# Designing a minibinder against the putative acetyltransferase YdaF

The target was the putative ribosomal N-acetyltransferase YdaF from Thermaceae.

Target sequence: MTEVRLRPLAVSDLPRVLEWSQDEAFCLANGWPVGLPAEQLQDWFVRLLNNPPADLVRKGIVITTPEQPEGYLVGFVDLREVNLLEKRARLRIAIGDESHRGQGVGYAAGLQMLEHGFGELGLERITAEVPSSNSRMLALLEKLGFQREGVLRQHETRQGIKEDIHLFGMLREEFEAYSRTIRLEASSSQS

Starting binder sequence: GMTLREKVDKIVDESKSFNEALFRLLELYKEVLKSGDQKAKAEFDKLFPEAVKVMEAKGWKLQ

Computed backbone of the complex, before any changes:
């Protein structure tokens, strides 16, 4: 059975990361510099693995099958700017493998990271920021139950084009209510 | 020439450190991506984790 899992990134993931770093659309949607040389990418990734920033939680999104129980990397999800005193962080989801976009992978990864953030880390608020051009991510955040909190007009420039940034937020209590709704719907479908 | 597996094995055998082998494997992967050969890409995706396990078994550490 195919499953979506989160796991720590590993050096074996680097070829996939290199591949995605060369995809202009992926880089623009996720704020990556376009065309990062492989040596700089290797150096960046090695540092991330050995000395992750204290305010970052990053997991690889893997799809596992009985034939590949270790799974293969299809993206990553992180909580950035984790502030344990204010109990907040900023969610980011990146799906790099085109064949898995639109298949519920981002939704499954988002749910798992939200559960980690609100549960294990004890966060009370998780936010997200999405450029207006990333309509798939906008739809995903709404499906996950995020509330729209505002728009930063012409906040970023990508290849000479100004983009609005949409602001989203979710409170722990809202996630807990959403999770109960999902569990009730799953139980009803089995009966 | 050499098969992709033979190229990967040669890089691991000839390299003197984890970082050297990793860089050379990534340069090989760039050529695979540029070729557009999806079968070669899928093969490299299988070979690379195996190569990393061999490199770790040599006692090499990523620096």
């Amino acid at each position: 059975m195919t499953e979506v899992r989160l796991r720590p990134l590993a050096v074996s993931d680097l070829p996939r990361v290199l591949e995605w770093s060369q995809d202009e659309a992926f880089c623009l949607a996720n704020g990556w510099p376009v065309g990062l040389p492989a040596e700089q990418l290797q150096d960046w990734f090695v540092r991330l693995l050995n000395n992750p920033p204290a305010d970052l939680v990053r997991k690889g999104i893997v799809i596992t099958t009985p034939e590949q129980p270790e799974g293969y990397l299809v993206g990553f999800v992180d909580l950035r700017e984790v502030n344990l005193l204010e109990k907040r962080a900023r969610l980011r989801i990146a799906i790099g493998d085109e064949s898995h976009r639109g298949q519920g992978v981002g939704y499954a990864a988002g749910l798992q990271m939200l559960e980690h953030g609100f549960g294990e880390l004890g966060l009370e608020r998780i936010t997200a920021e999405v450029p207006s051009s990333n309509s798939r991510m906008l739809a995903l955040l709404e499906k996950l139950g995020f509330q729209r909190e505002g728009v930063l007009r012409q906040h970023e420039t990508r290849q000479g084009i100004k983009e609005d940034i949409h602001l989203f937020g979710m409170l722990r209590e809202e996630f807990e209510a959403y999770s109960r709704t999902i569990r009730l719907e799953a139980s009803s479908s089995q009966s | 020439g050499m098969t992709l597996r033979e190229k990967v094995d040669k890089i691991v055998d000839e390299s003197k450190s984890f970082n050297e082998a990793l860089f050379r494997l990534l340069e090989l992967y760039k050529e695979v991506l540029k070729s557009g050969d999806q079968k070669a890409k899928a093969e490299f995706d299988k070979l690379f984790p195996e190569a990393v396990k061999v490199m770790e078994a040599k006692g090499w550490k990523l620096q």

All structures and binding outcomes described here came from prediction, and none was measured.

## Design 1: Asp45→His

In silico, Asp45→His in the binder's third helix raised affinity for the target. The aspartate had formed a salt bridge with the target's Arg16, whereas histidine lay against both Arg16 and the neighbouring Pro15. A flat ring can cover a proline and the side of an arginine, and this probably outweighed the lost charge pair. The replacement was carried forward.

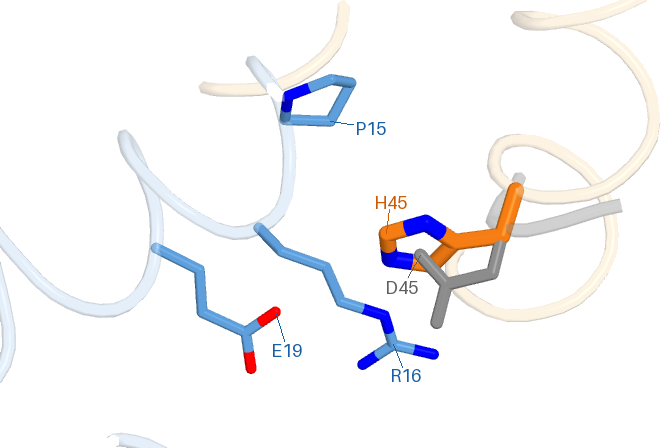
Asp45→His near the target's Pro15, Arg16 and Glu19, with the old side chain gray, the new one orange and target residues blue. These views use one predicted model apiece and draw its polar contacts as dashes; a bond that most other predictions lack is treated as absent in the text.

## Design 2: Leu26→Phe + Lys30→Tyr + Pro49→Ala

Leu26→Phe + Lys30→Tyr + Pro49→Ala gave a much worse predicted binder and was not kept. In the second helix, Leu26 had nestled among the target's Leu14, Pro15, Leu18 and Gln42, and phenylalanine lost Pro15. Tyr30 kept the lysine's contact with target Leu18 and added Gln22 and Ala38. In the third helix, Ala49 only grazed the target's Ser12, where proline had rested.

The binder's Tyr29 also lost its hydrogen bond to target Glu19. New rings on successive helical turns may have disturbed the fit, although no single replacement could be blamed.

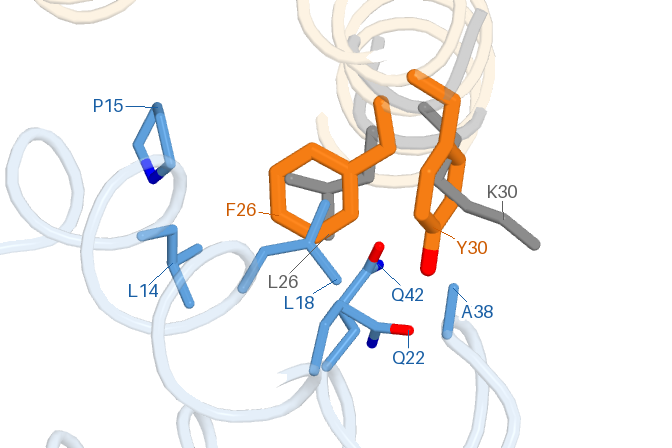
Leu26→Phe and Lys30→Tyr with the target's Leu14, Pro15, Leu18, Gln22, Ala38 and Gln42.

## Design 3: Asn19→Val + Leu33→Gly

Compared with the best design so far, Asn19→Val + Leu33→Gly was predicted to reduce affinity sharply, and it was discarded. Binder position 19 still bonded to the target's Gln42 through its backbone, but glycine lost the contact Leu33 had made with target Glu19. Glycine and valine are both indifferent helix formers, so a less stable second helix may have added to the cost.

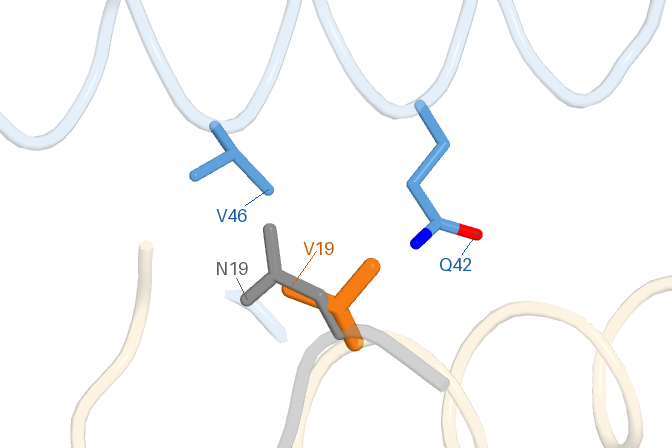
Asn19→Val beside the target's Gln42 and Val46.

## Design 4: Phe18→Ile + Leu26→Phe + Phe44→Met

In silico, Phe18→Ile + Leu26→Phe + Phe44→Met lowered affinity greatly and was set aside. The original side chains had covered a nonpolar stretch of the target, with Phe18 on Val11, Phe44 on Pro15, and Leu26 between Leu14, Pro15, Leu18 and Gln42. The altered binder could not be placed reliably, so its contacts offered no explanation. Keeping these positions hydrophobic was evidently not enough.

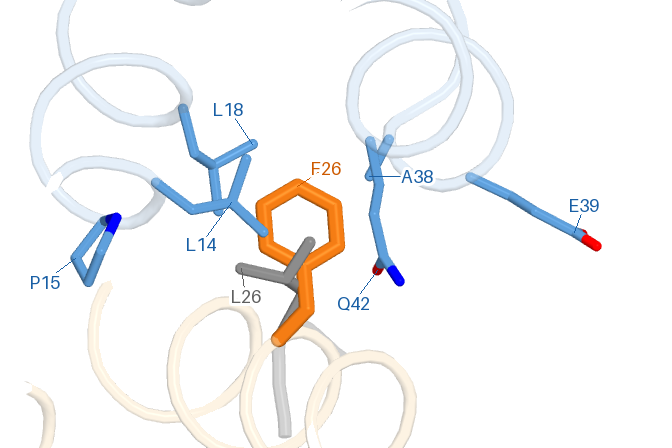
Leu26→Phe with the target's Leu14, Pro15, Leu18, Ala38, Glu39 and Gln42.

## Design 5: Phe23→Glu + Phe44→Met + Gln63→Tyr

Phe23→Glu + Phe44→Met + Gln63→Tyr made a far poorer binder in the prediction and was dropped. Phe23 had leaned on the target's Glu39 and bonded to Gln42 through its backbone. Glutamate lost both interactions and brought a negative charge close to Glu39. Met44 gave up the ring's contact with target Pro15, while the terminal Tyr63, like glutamine, merely brushed target Val46 and Asn50. Charge repulsion and the loss of nonpolar contact were both plausible causes.

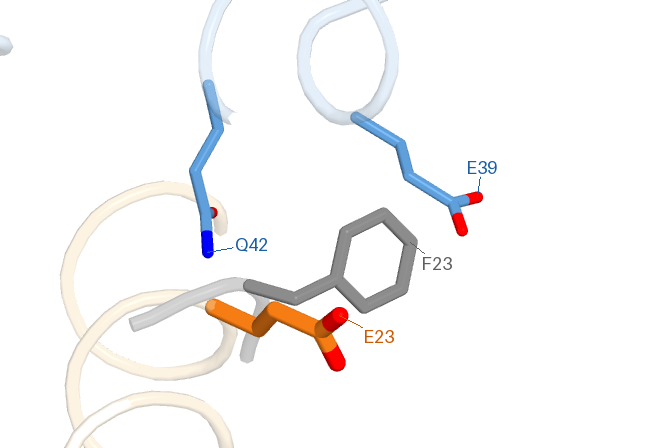
Phe23→Glu beside the target's Glu39 and Gln42.

## Design 6: Phe18→Trp + Lys30→Ala

Against the best design so far, Phe18→Trp + Lys30→Ala was predicted to weaken binding severely, and neither replacement was retained. Despite its size, tryptophan hardly met the target's Val11, where phenylalanine had rested. Alanine scarcely reached target Leu18, which the lysine had covered. Lysine carries a long hydrocarbon stem beneath its charge, and removing that stem may have been part of the loss.

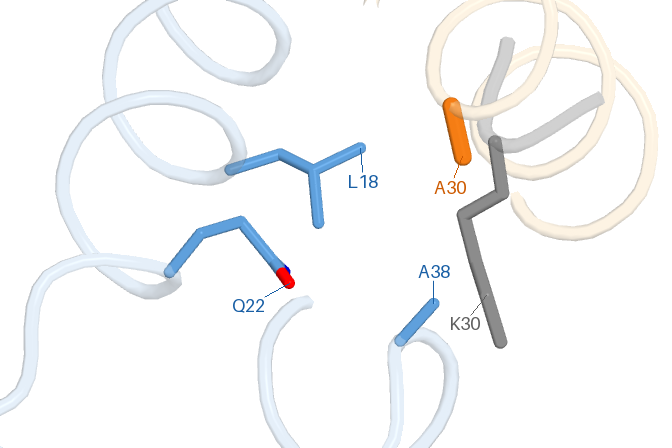
Lys30→Ala with the target's Leu18, Gln22 and Ala38.

## Design 7: Leu26→Ile + Tyr29→Ile + Lys41→Phe

In silico, Leu26→Ile + Tyr29→Ile + Lys41→Phe cut affinity steeply and was rejected. Ile26 exchanged the target's Pro15 for Ala38. Ile29 touched target Pro15 and Leu18 but could not reproduce the tyrosine's hydrogen bond to Glu19. In the third helix, Phe41 lay against target Pro15 and Glu19 in place of the lysine's salt bridge.

The target's Glu19 thus lost both polar partners, a likely penalty for a carboxylate at an interface. The binder's Leu22 and Leu62 also slipped off target Val11, suggesting a wider shift.

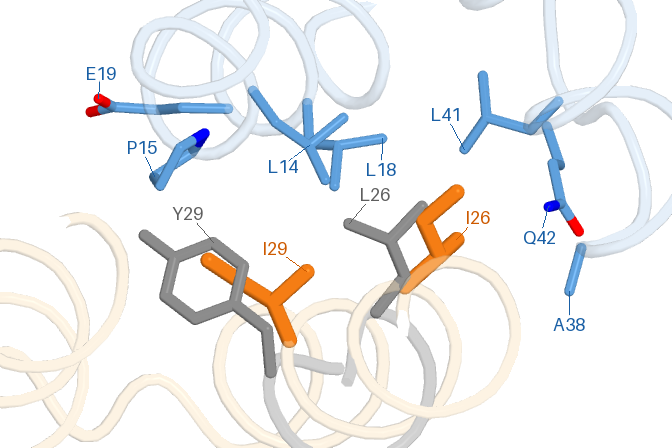
Leu26→Ile and Tyr29→Ile with the target's Leu14, Pro15, Leu18, Glu19, Ala38, Leu41 and Gln42.

## Design 8: Leu26→Trp + His45→Gln

Leu26→Trp + His45→Gln yielded a much weaker predicted binder and went no further. It replaced the leucine beside target Leu14, Pro15, Leu18 and Gln42, along with the ring covering Pro15 and Arg16. No dependable bound arrangement emerged, so new contacts could not be read. Phenylalanine, isoleucine and tryptophan at binder position 26 had each accompanied a large loss. This suggested a site suited to leucine's shape, though other replacements were always present.

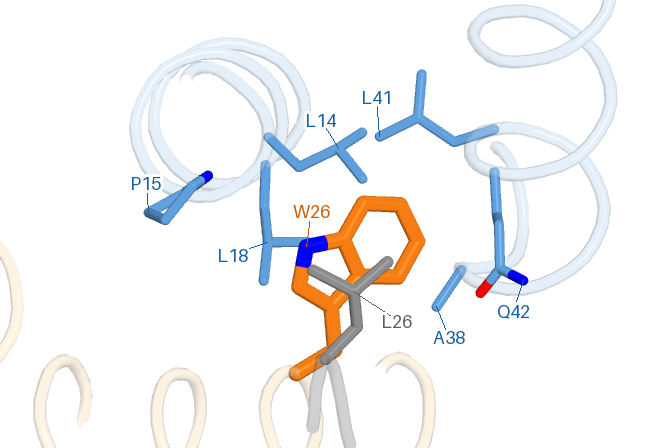
Leu26→Trp with the target's Leu14, Pro15, Leu18, Ala38, Leu41 and Gln42.

## Design 9: Tyr29→Glu

Relative to the best design so far, Tyr29→Glu was predicted to reduce affinity, so tyrosine stayed. Glutamate touched the target's Pro15 and Leu18 but lost the hydrogen bond to Glu19, just as isoleucine had. Tyrosine probably suited this site because its ring could cover the proline while its hydroxyl donated a bond to the carboxylate.

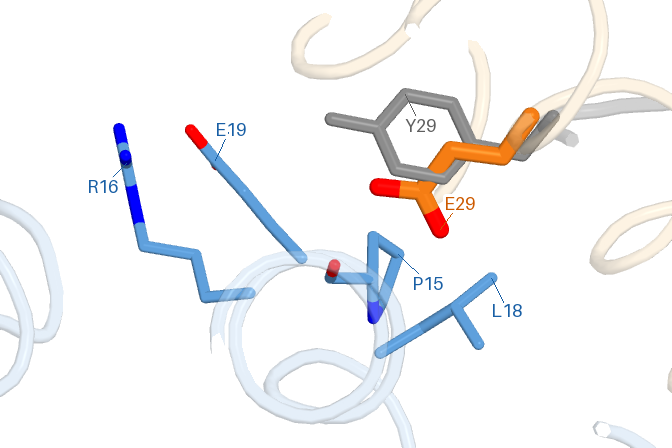
Tyr29→Glu with the target's Pro15, Arg16, Leu18 and Glu19.

## Design 10: Phe23→His + Lys30→Leu

In silico, Phe23→His + Lys30→Leu raised affinity, and both replacements were carried forward. Histidine preserved the contact with the target's Glu39 and the backbone hydrogen bond to Gln42, while offering a more polar ring beside the acid. Leucine kept the contact with target Leu18 and added Gln22.

A medium-sized aliphatic group may have fitted binder position 30 better than a short alanine or a bulky tyrosine. The gain, however, could be assigned only to the pair.

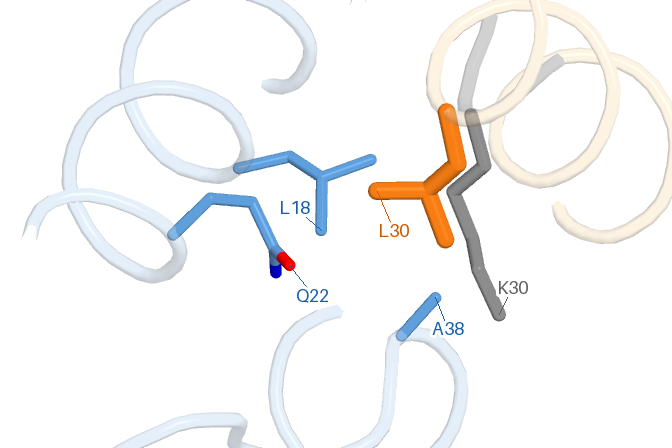
Lys30→Leu with the target's Leu18, Gln22 and Ala38.

## Design 11: Pro49→Glu + Val52→Ile + Ala57→Glu

Pro49→Glu + Val52→Ile + Ala57→Glu gave a better predicted binder and became the best design so far. All lay in the third helix. Pro49 had by then no lasting contact with the target, and glutamate only skimmed its Ser12. Ile52 met target Val11 as valine had, and position 57 stayed clear of the target.

Elsewhere in the binder, His45 settled against target Pro15, Phe18 left target Val11, and Leu62 lost a backbone bond to target Asn50. These mixed shifts did not explain the gain. Removing a proline may have steadied the helix, or isoleucine may have fitted more snugly.

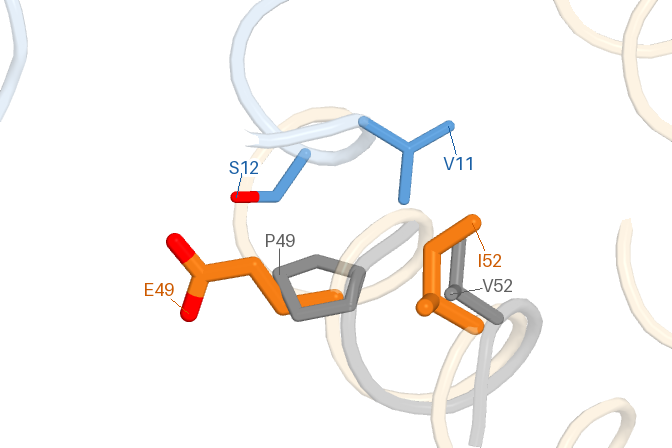
Val52→Ile and Pro49→Glu with the target's Val11 and Ser12.

## Design 12: Gln38→Lys

Compared with the best design so far, Gln38→Lys was predicted to preserve affinity, and it was not adopted. Neither side chain at this third-helix position engaged the target, so the added charge presumably had no partner there.

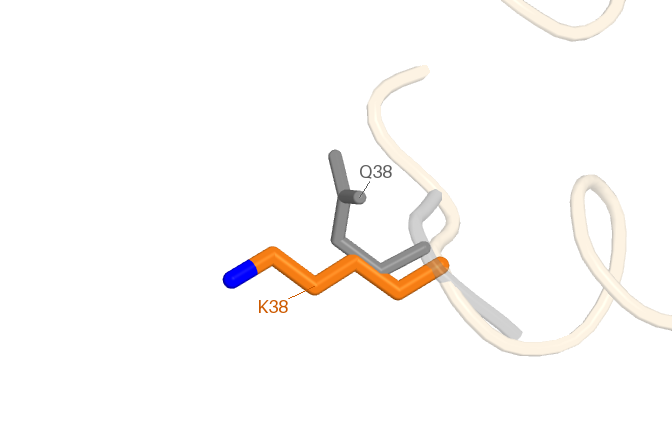
Gln38→Lys, with no target residue near enough to be drawn.

## Design 13: Val12→Ile

In silico, Val12→Ile left affinity about the same, and valine was kept. This position in the binder's first helix made no persistent contact with the target in either form, and the fold apparently accommodated the extra carbon.

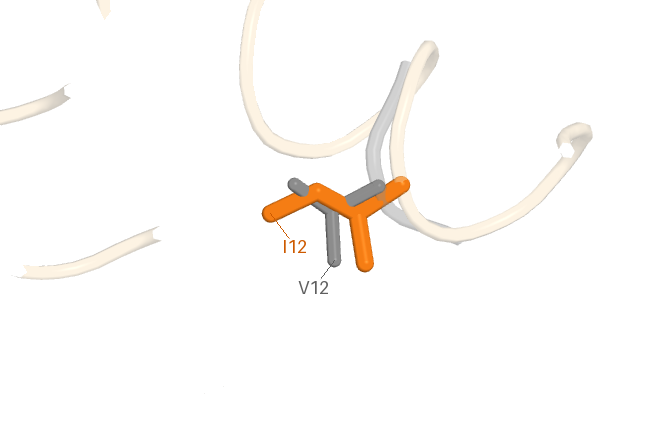
Val12→Ile, with no target residue close enough to show.

## Design 14: Arg5→Glu

Arg5→Glu brought essentially no change in predicted binding and was not taken up. This first-helix position lay away from the target before and after, which probably explained why even a charge reversal was tolerated.

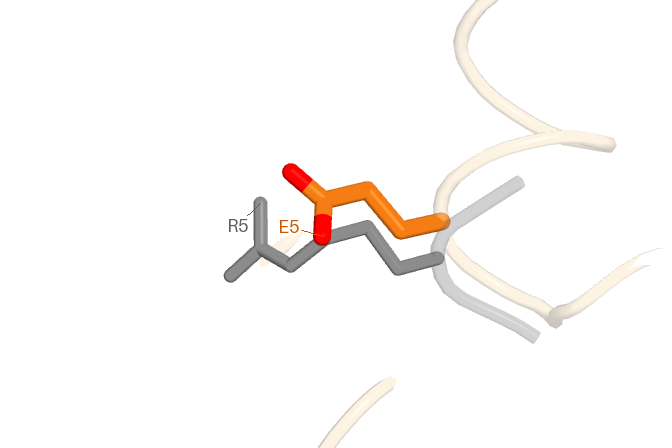
Arg5→Glu, with no target residue in close range.

## Design 15: Phe48→Ile

Set against the best design so far, Phe48→Ile was predicted to maintain affinity, and phenylalanine remained. In the third helix, the ring had spanned the target's Ser12 and Pro15, while isoleucine met only Pro15. The binder's Leu62 regained its backbone bond to target Asn50. Either that compensated, or covering the proline was the main requirement at this position.

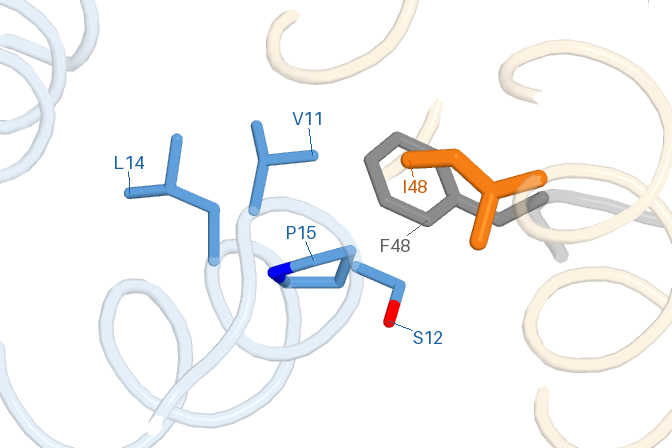
Phe48→Ile with the target's Val11, Ser12, Leu14 and Pro15.

## Design 16: Leu62→Tyr

In silico, Leu62→Tyr did not appreciably alter affinity, and it was not carried forward. Leucine, in the binder's terminal loop, had touched the target's Val11 and Val46. Tyrosine kept Val46 but exchanged Val11 for a hydrogen bond to target Asp43, apparently an even trade.

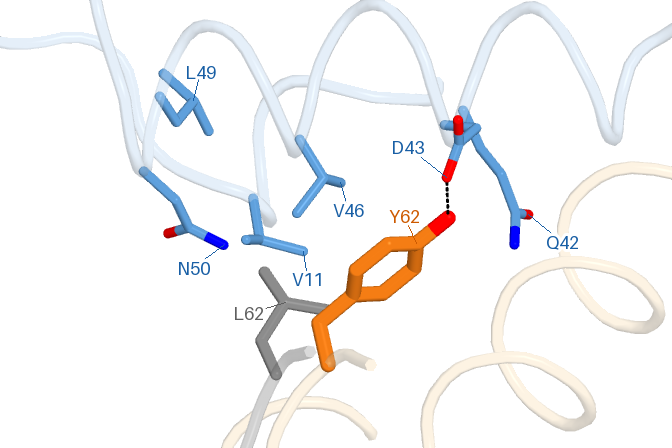
Leu62→Tyr with the target's Val11, Gln42, Asp43, Val46, Leu49 and Asn50.

## Design 17: His23→Asp + Gln38→Lys + Phe48→Val

His23→Asp + Gln38→Lys + Phe48→Val produced a far worse predicted binder and was discarded. Asp23 kept the backbone bond to the target's Gln42 but lost the ring's contact with Glu39. Val48 retained target Pro15 and lost Ser12, while Lys38 again stayed off the target.

Lys38 alone had been neutral, and Ile48 had lost the same serine contact without a net penalty. Suspicion therefore fell on the acid at position 23, echoing design 5, although the smaller valine could have contributed.

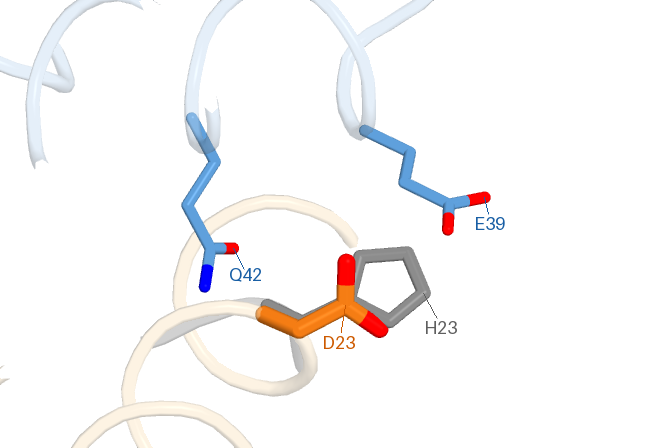
His23→Asp beside the target's Glu39 and Gln42.

## The resulting binder

Design 11 was the best overall, with a confidently modelled interface and far better predicted binding than the start. It carried Phe23→His + Lys30→Leu + Asp45→His + Pro49→Glu + Val52→Ile + Ala57→Glu.

Final binder sequence: GMTLREKVDKIVDESKSFNEALHRLLELYLEVLKSGDQKAKAEFHKLFEEAIKVMEEKGWKLQ

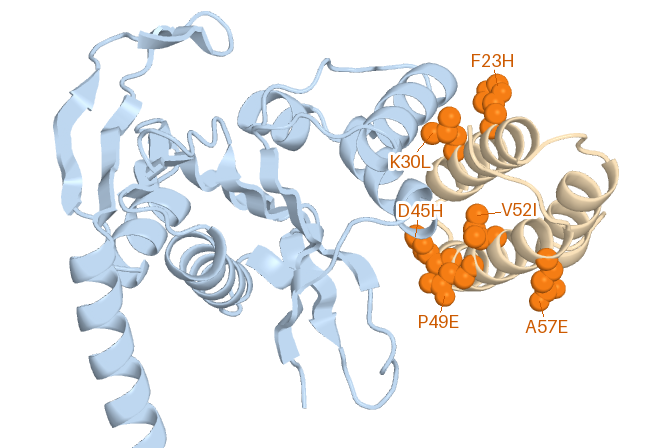
The final complex, with the target pale blue, the binder pale orange and side chains that differ from the start as orange spheres.

## What the target wanted from a binder

The predictions favored close nonpolar coverage of the target's Val11, Leu14, Pro15 and Leu18. The binder's second helix supplied leucines at 22, 26 and 30. Its third helix set Phe44 and Phe48 against the proline, and Ile52 joined the loop's Leu62 against the valine. Isoleucine served equally at 48, as did tyrosine at 62.

Around that patch, the models favored polar partners for the target's Glu19, namely the binder's Tyr29 and Lys41, with Leu33 alongside. They preferred histidine to aspartate at binder position 45, over target Pro15 and Arg16, and a ring at 23, beside target Glu39. The binder's backbone at 19 and 23 bonded to target Gln42.

The predictions argued against losing Tyr29 and, on the less certain evidence of combined replacements, against acids at 23, departures from Phe18, Leu26 or Phe44, alanine or tyrosine at 30, and glycine at 33. Replacements at binder positions 5, 12 and 38, away from the target, offered no predicted gain.